# Antibody side chains at the TtuA surface

The target is the HTH-type transcriptional regulator TtuA from Hyphomicrobiales, possibly just one domain of it.

Target sequence: MQFGIVFMELRQLSYFVAVAEELHFGRAAMRVNIAQPALSTQVQALEKGLGVQLLTRSTRKVELTRAGEVFYDRCVRMLGELDLSAEMARAAGGGCWFPRRTEPVRRIISIEN

Starting antibody Fv (heavy chain H:, light chain L:, each numbered sequentially; target residues take no prefix): VH: QVQLQESGPGLVAPSQSLSITCTVSGFSLTRFGVNWVRQPPGKGLEWLGMIWASGETSYNSALKSRLSISKDNSKSQVFLKMNSLHTDDTARYYCARSRMMNLAYWGQGTTVTVSS VL: DIVLTQSPASLSASVGETVTITCRASGNIDNMLAWYQQKQGKSPQLLVYYASRLADGVPSRFSGSGSGTQYSLKINSLQPDDFGSYYCQHVDDKSTFGGGTKLEIK

Here is the predicted structure of the unmutated complex.
Amino acid sequence: MQFGIVFMELRQLSYFVAVAEELHFGRAAMRVNIAQPALSTQVQALEKGLGVQLLTRSTRKVELTRAGEVFYDRCVRMLGELDLSAEMARAAGGGCWFPRRTEPVRRIISIEN
Amino acid sequence: QVQLQESGPGLVAPSQSLSITCTVSGFSLTRFGVNWVRQPPGKGLEWLGMIWASGETSYNSALKSRLSISKDNSKSQVFLKMNSLHTDDTARYYCARSRMMNLAYWGQGTTVTVSS
Amino acid sequence: DIVLTQSPASLSASVGETVTITCRASGNIDNMLAWYQQKQGKSPQLLVYYASRLADGVPSRFSGSGSGTQYSLKINSLQPDDFGSYYCQHVDDKSTFGGGTKLEIK
Repeated sequence: MQFGIVFMELRQLSYFVAVAEELHFGRAAMRVNIAQPALSTQVQALEKGLGVQLLTRSTRKVELTRAGEVFYDRCVRMLGELDLSAEMARAAGGGCWFPRRTEPVRRIISIEN
Repeated sequence: QVQLQESGPGLVAPSQSLSITCTVSGFSLTRFGVNWVRQPPGKGLEWLGMIWASGETSYNSALKSRLSISKDNSKSQVFLKMNSLHTDDTARYYCARSRMMNLAYWGQGTTVTVSS
Repeated sequence: DIVLTQSPASLSASVGETVTITCRASGNIDNMLAWYQQKQGKSPQLLVYYASRLADGVPSRFSGSGSGTQYSLKINSLQPDDFGSYYCQHVDDKSTFGGGTKLEIK
């Protein structure tokens, strides 16, 4: 049975890319500033939503599966397009439009599907 | 379309400081880190350090006291500074971006000569 | 810090031969090892990552293998274009290159 893509959060994609760039959950968690169990849970949720394993884990190492390498490349492109789109929107809006928030913009944003 | 380009001073006197700029395109410094690698003439590659997307840095232990890596995300620039130069610091300096931790994207490198 | 010892430092072989270059780590690196080719005057190019996976566009006559502290790059059926220098690299929160192997075609 084939369905459309299961709903995913952008932070899950960013977390997966961070793990792929570190191949170590602890280092990746430090870089994205969340607890390691939370990072692992979010990547597992991404895998469950996709219905494939993106990573293999052993007692000694983390590796990307072949599906993981394919998805990594797609995630890098998608996140790059999002970054570009945000920059273009800010330029079109004059670069000074900020909502009434005092918190810094998170490195990774969630987008409602 | 990932591109990296180094720009440096060419010639620097001993005991002075070296500053090299890596200008990147095709990716965001908020999502990917950048590594610095050098190669003295006729010799092998030496990893100098890196700056992660978070802004955290890591350095070659033997050189750590003389190195500083920083970046400006909005300008897509990464900076390498090395203090207290010696003639042994003469090398071609590269910046590189990882793909799954491996240095898949390299700049052309810039040659720095440390000489009186 | 991990030290990588590459051998041989220099290697000569004929077109069509098979060669093997080795990289020994001072401690277990859990397959976190890459191989690079560098031709004279050019930037390094990634050949193999994760000890055994070929980078995009790399001919299948290249292969990487090994585990723990012992790793190898094998080049089957050498071609004239394979001439150059080869480096192994270990990547963790810090990174280290091997000393290099210069491959010369007889």

All structures and binding outcomes here are computed; none has been measured.

## The loops facing target Arg27 and Arg31

What does L:p.Asp92Leu do in CDR-L3?

Result: Predicted binding is far weaker than at the start. L:Asp92 forms a salt bridge with Arg27, which leucine cannot, and the model finds no reliable pose.

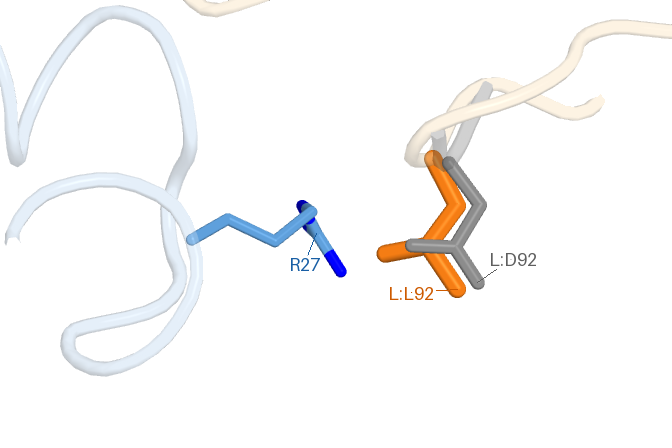
L:p.Asp92Leu overlaid on the earlier pose near Arg27, with the old side chain gray, the new one orange and target residues blue. The close-ups each come from a single predicted structure, whose polar contacts are dashed; the text goes by what most predictions agree on, which may be fewer bonds.

How does H:p.Ser54Pro fare in CDR-H2?

Result: It ranks far worse, and its placement is uncertain. The serine only grazes target Arg31, so contacts explain little; proline may distort the loop.

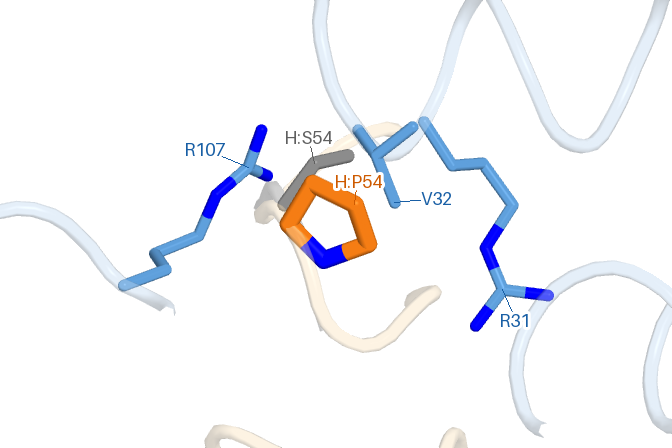
H:p.Ser54Pro overlaid on the earlier pose, with target Arg31, Val32 and Arg107.

What about H:p.Trp52Arg together with H:p.Met100Ser?

Result: Predicted affinity falls sharply, and no convincing complex forms. H:Trp52 lies against Glu22 and Arg31, while H:Met100, in CDR-H3, touches Ala20, Leu64, Glu69 and Tyr72. Arginine could repel target Arg31, and serine offers little hydrophobic surface. Either might be responsible.

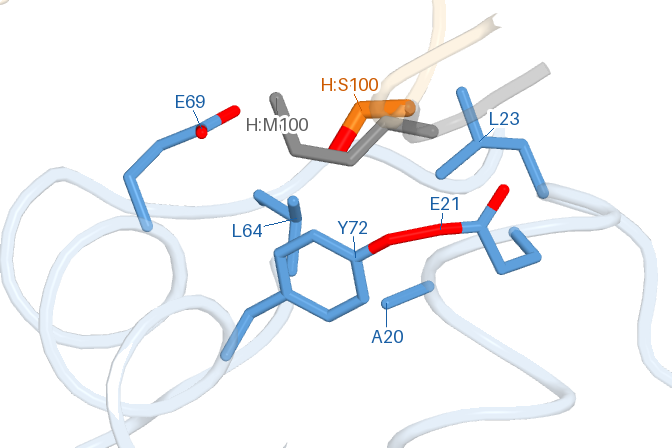
H:p.Met100Ser with target Ala20, Glu21, Leu23, Leu64, Glu69 and Tyr72.

## CDR-H1 and the target helices

What happens with H:p.Ser28Phe plus H:p.Phe32Val?

Result: The design comes out ahead in the prediction and becomes the current lead. H:Ser28 hardly reaches Asp83, whereas phenylalanine rests on Gly80, Glu81 and Leu84. Glycine's lack of a side chain plausibly leaves room for the ring. H:Val32 keeps Glu21 and Val76 but gives up Val17, and H:Thr30 gains a hydrogen bond to Asp83. The swaps' contributions cannot be separated.

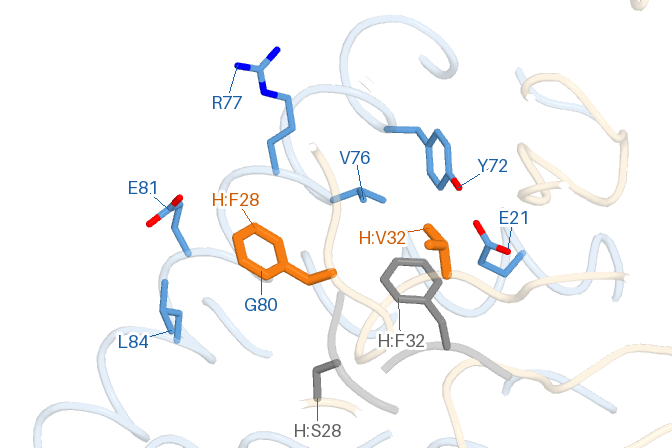
H:p.Ser28Phe and H:p.Phe32Val with target Glu21, Tyr72, Val76, Arg77, Gly80, Glu81 and Leu84.

Next door, what does H:p.Gly33Ser change?

Result: Predicted binding is stronger, and the swap joins the current lead. Both residues only brush Glu21 here. H:Met101 gains contact with Glu21 while some salt bridges disappear elsewhere, so the cause is unclear. Serine may steady the loop.

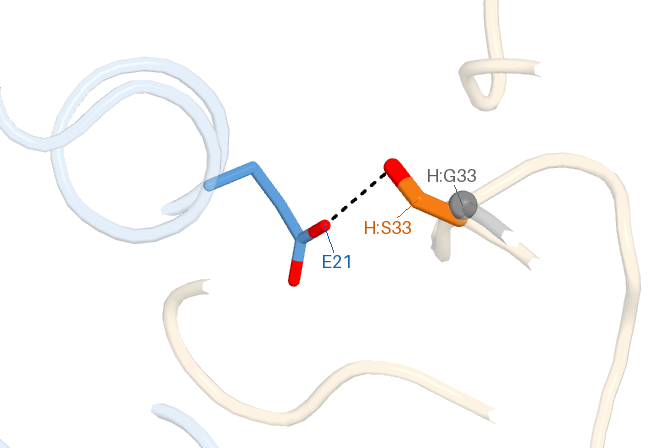
H:p.Gly33Ser beside target Glu21.

How do H:p.Phe28Ser and L:p.Tyr50Gly perform together?

Result: They come out far behind in the prediction, without a dependable pose. One removes the ring covering Gly80, Glu81 and Leu84, the other a CDR-L2 ring against Leu23 and Glu63. Both losses could matter.

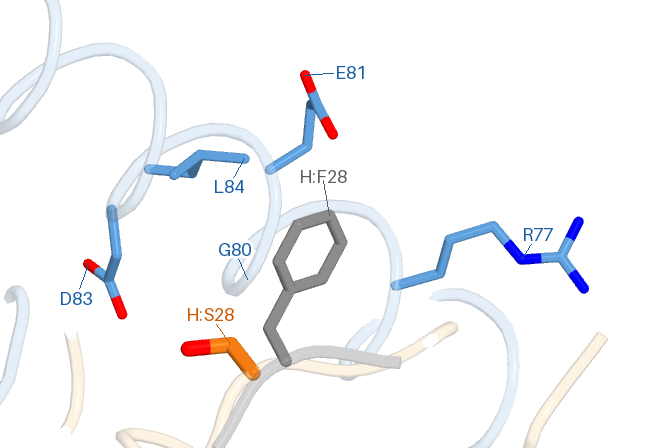
H:p.Phe28Ser with target Arg77, Gly80, Glu81, Asp83 and Leu84.

## CDR-H3 and CDR-H2

What is the effect of H:p.Met100Phe?

Result: Predicted affinity rises, making this the current lead. Phenylalanine touches the same Leu64, Glu69 and Tyr72 as methionine, and its rigid ring may fill the site better. H:Arg99 also settles against Tyr72, and L:Tyr50 gains a hydrogen bond to the Leu64 backbone.

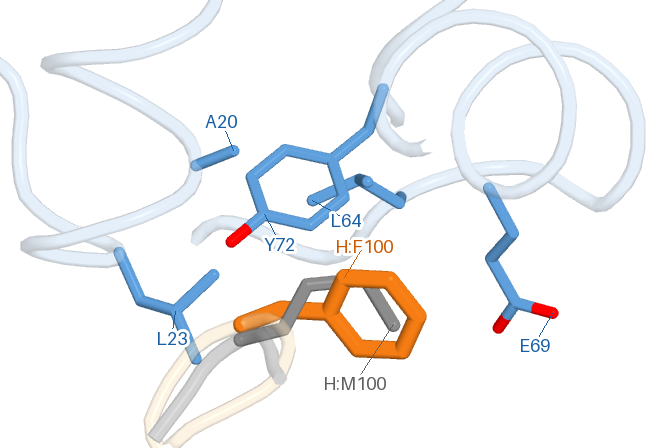
H:p.Met100Phe with target Ala20, Leu23, Leu64, Glu69 and Tyr72.

And H:p.Arg99Thr, one position earlier?

Result: The design ranks far worse and cannot be placed reliably. Arginine lies along Tyr72 and forms a salt bridge with Asp73. Short, neutral threonine probably manages neither.

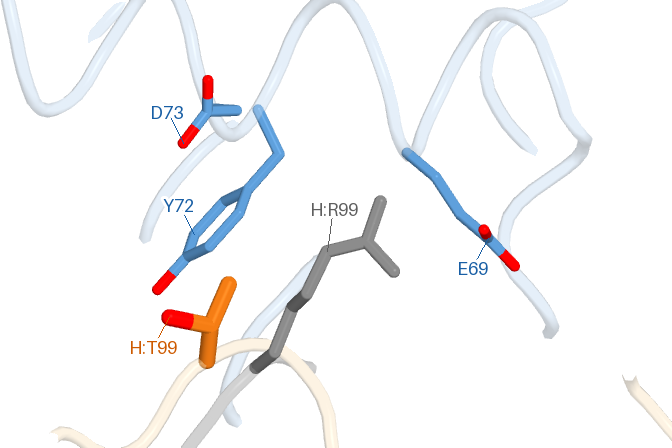
H:p.Arg99Thr with target Glu69, Tyr72 and Asp73.

Where does H:p.Glu56Phe, in CDR-H2, rank?

Result: It comes out far behind in the prediction. In the current lead, the glutamate rests against target Arg31 and pairs with its charge. The variant adopts a different pose, with phenylalanine just skimming Glu103, suggesting that the salt bridge helps position the antibody.

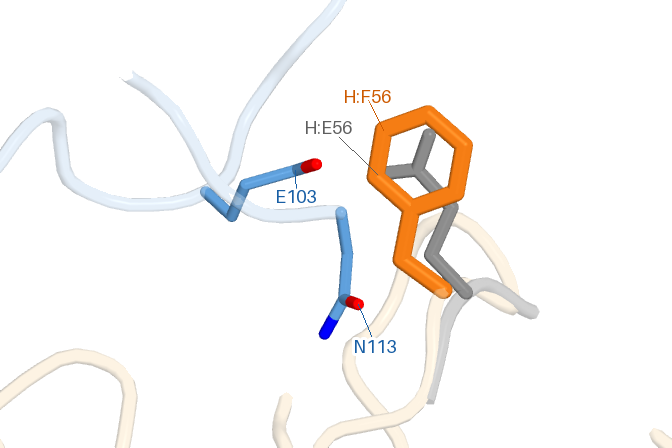
H:p.Glu56Phe, with the old binder overlaid on the new pose, near target Glu103 and Asn113.

What comes of H:p.Arg97Ala at the base of CDR-H3?

Result: Predicted binding is much weaker, with no trustworthy pose. The arginine makes only glancing contact with Tyr72 and Val76, too little to explain this. It may support the loop's shape.

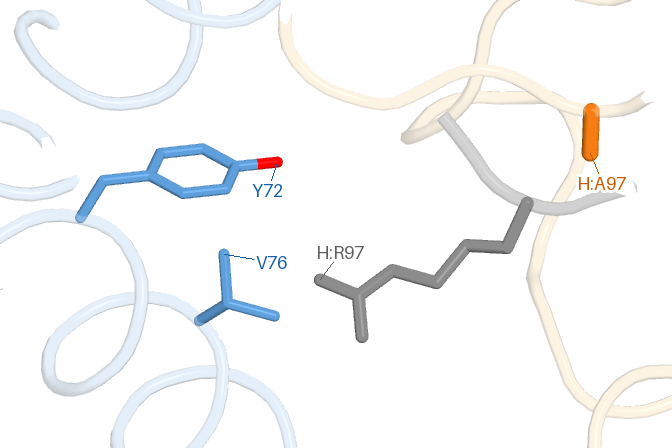
H:p.Arg97Ala with target Tyr72 and Val76.

How does H:p.Trp52Val compare?

Result: It ranks better and is carried into the current lead. Valine keeps the contact with target Arg31 and drops Glu22, while L:Asp93 now meets Arg27. The smaller side chain may let neighboring loops settle. It also suggests that losing tryptophan does not by itself explain the earlier H:Arg52 design's result.

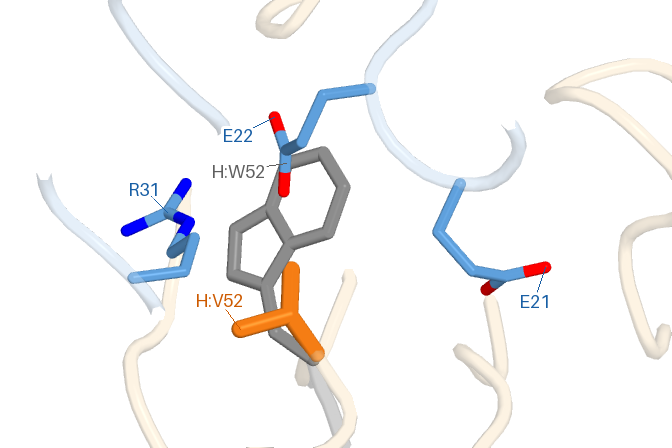
H:p.Trp52Val with target Glu21, Glu22 and Arg31.

What if H:p.Val32Phe accompanies H:p.Phe100Ile?

Result: Predicted affinity falls steeply, and the pose is unresolved. The restored ring may crowd valine's place against Glu21 and Val76, while branched isoleucine may fit Leu64, Glu69 and Tyr72 poorly. Neither swap can be singled out.

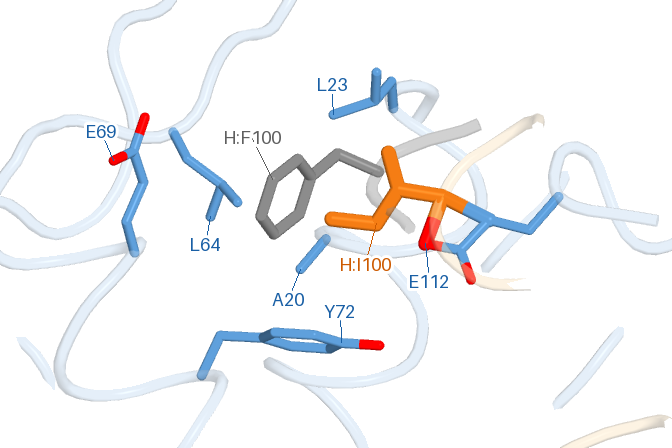
H:p.Phe100Ile with target Ala20, Leu23, Leu64, Glu69, Tyr72 and Glu112.

## The light-chain aspartates

What does L:p.Asp30Ser do in CDR-L1?

Result: This design ranks far worse. Aspartate sits against Arg60, whereas serine only grazes Lys61, and H:Arg99 loses Tyr72. Negative charge probably suits this basic target loop.

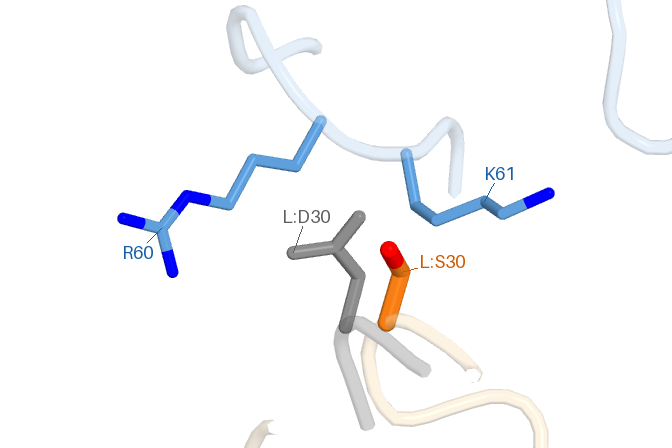
L:p.Asp30Ser with target Arg60 and Lys61.

How does L:p.Asp92Leu behave in the current lead?

Result: Predicted binding is again far weaker. The Arg27 salt bridge vanishes, and leucine finds no stable partner. H:Val32 and H:Ser33 also lose their hold on Glu21, including hydrogen bonds that the serine makes in the current lead.

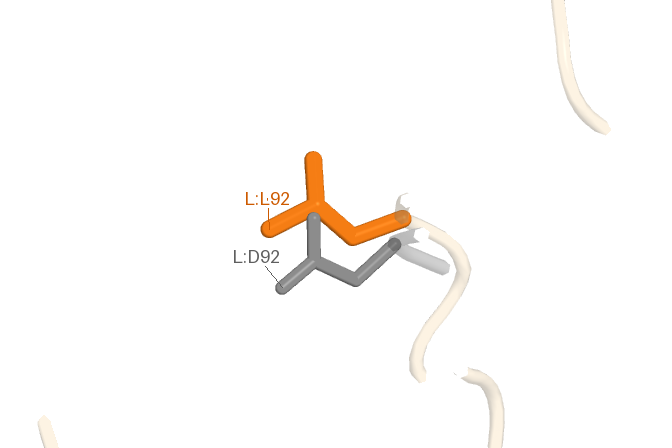
L:p.Asp92Leu with the old binder overlaid on the new pose, and no target residue near enough to draw.

## Around target Glu21 and Tyr72

What follows from H:p.Met101Arg in CDR-H3?

Result: Predicted affinity falls a long way. Methionine nestles against Glu22 and Leu23. Arginine gains a salt bridge to Glu22 and a hydrogen bond to the Glu21 backbone, but leaves Leu23 and approaches positively charged Arg27. H:Val52 and H:Glu56 stop packing against target Arg31. Repulsion and lost packing appear to outweigh the new bonds.

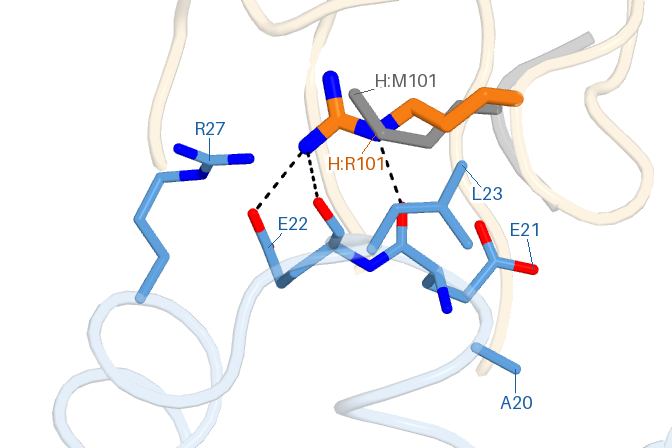
H:p.Met101Arg with target Ala20, Glu21, Glu22, Leu23 and Arg27.

How about H:p.Ser33Asn with L:p.Asp92Glu?

Result: The pair comes out far behind in the prediction. Serine's backbone and side-chain hydrogen bonds to Glu21 disappear, as does aspartate's salt bridge to Arg27. Both replacements make only faint contact. Reach may matter as much as polarity, though the two effects are entangled.

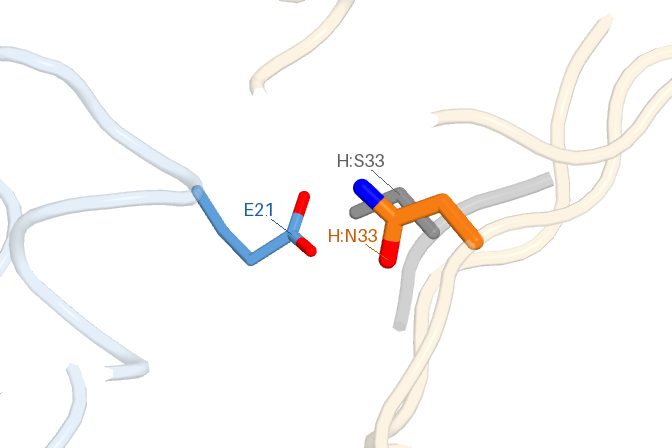
H:p.Ser33Asn beside target Glu21.

What does the reversal H:p.Phe100Met do?

Result: It ranks far worse. Methionine still touches Leu64, Glu69 and Tyr72 and adds a backbone hydrogen bond to Tyr72, but the pose shifts, pulling H:Val32 and H:Ser33 off Glu21. The ring seems to help keep the other loops aligned.

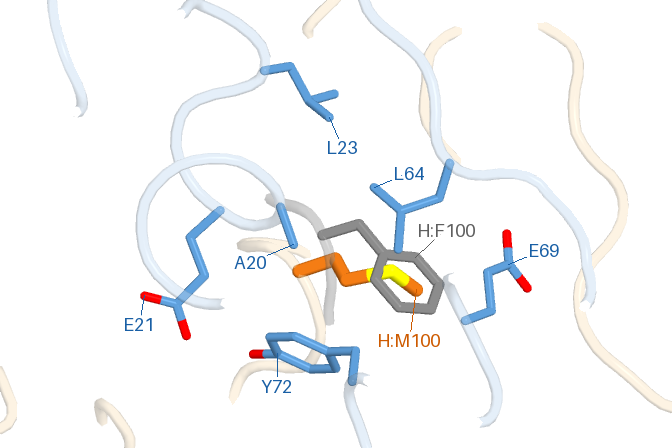
H:p.Phe100Met with target Ala20, Glu21, Leu23, Leu64, Glu69 and Tyr72.

## What TtuA wants from a binder

The best design carries H:p.Ser28Phe, H:p.Phe32Val, H:p.Gly33Ser, H:p.Trp52Val and H:p.Met100Phe. It ranks far better than the start, with a confidently predicted interface.

Its sequence: VH: QVQLQESGPGLVAPSQSLSITCTVSGFFLTRVSVNWVRQPPGKGLEWLGMIVASGETSYNSALKSRLSISKDNSKSQVFLKMNSLHTDDTARYYCARSRFMNLAYWGQGTTVTVSS VL: DIVLTQSPASLSASVGETVTITCRASGNIDNMLAWYQQKQGKSPQLLVYYASRLADGVPSRFSGSGSGTQYSLKINSLQPDDFGSYYCQHVDDKSTFGGGTKLEIK

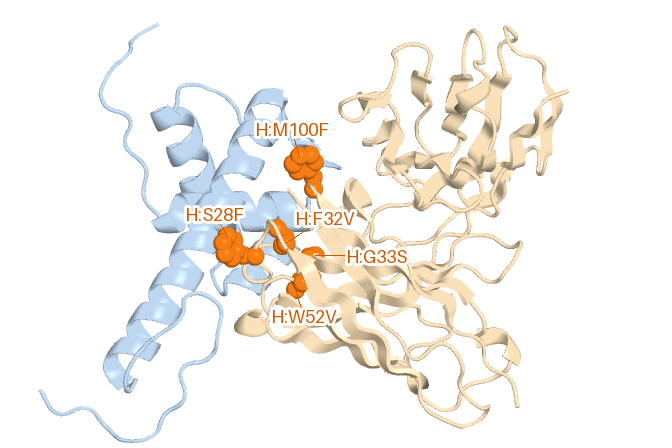
The whole final complex, with the target pale blue, the binder pale orange and side chains that differ from the start as orange spheres.

The predictions favor an aromatic ring at H:100 against Leu64, Glu69 and Tyr72, methionine at H:101 beside Leu23, compact valine at H:52, and serine at H:33 facing Glu21. They also favor H:Phe28 over Gly80 and Leu84 combined with H:Val32, though only as a pair.

Around this packing, they favor complementary charges: H:Arg99 for Asp73, H:Glu56 for Arg31, L:Asp92 for Arg27 and L:Asp30 near Arg60. The modelled interface also relies on H:Arg31 meeting Asp83, L:Arg53 meeting Glu63 and Glu69, and L:Tyr49 and L:Tyr50 bonding to Glu69 and the Leu64 backbone, though none is tested alone.

The predictions argue against neutralizing the tested charge pairs, placing arginine near Arg27, putting proline at H:54 or trimming H:Arg97. Even residues that hardly touch TtuA may hold the binding loops in shape.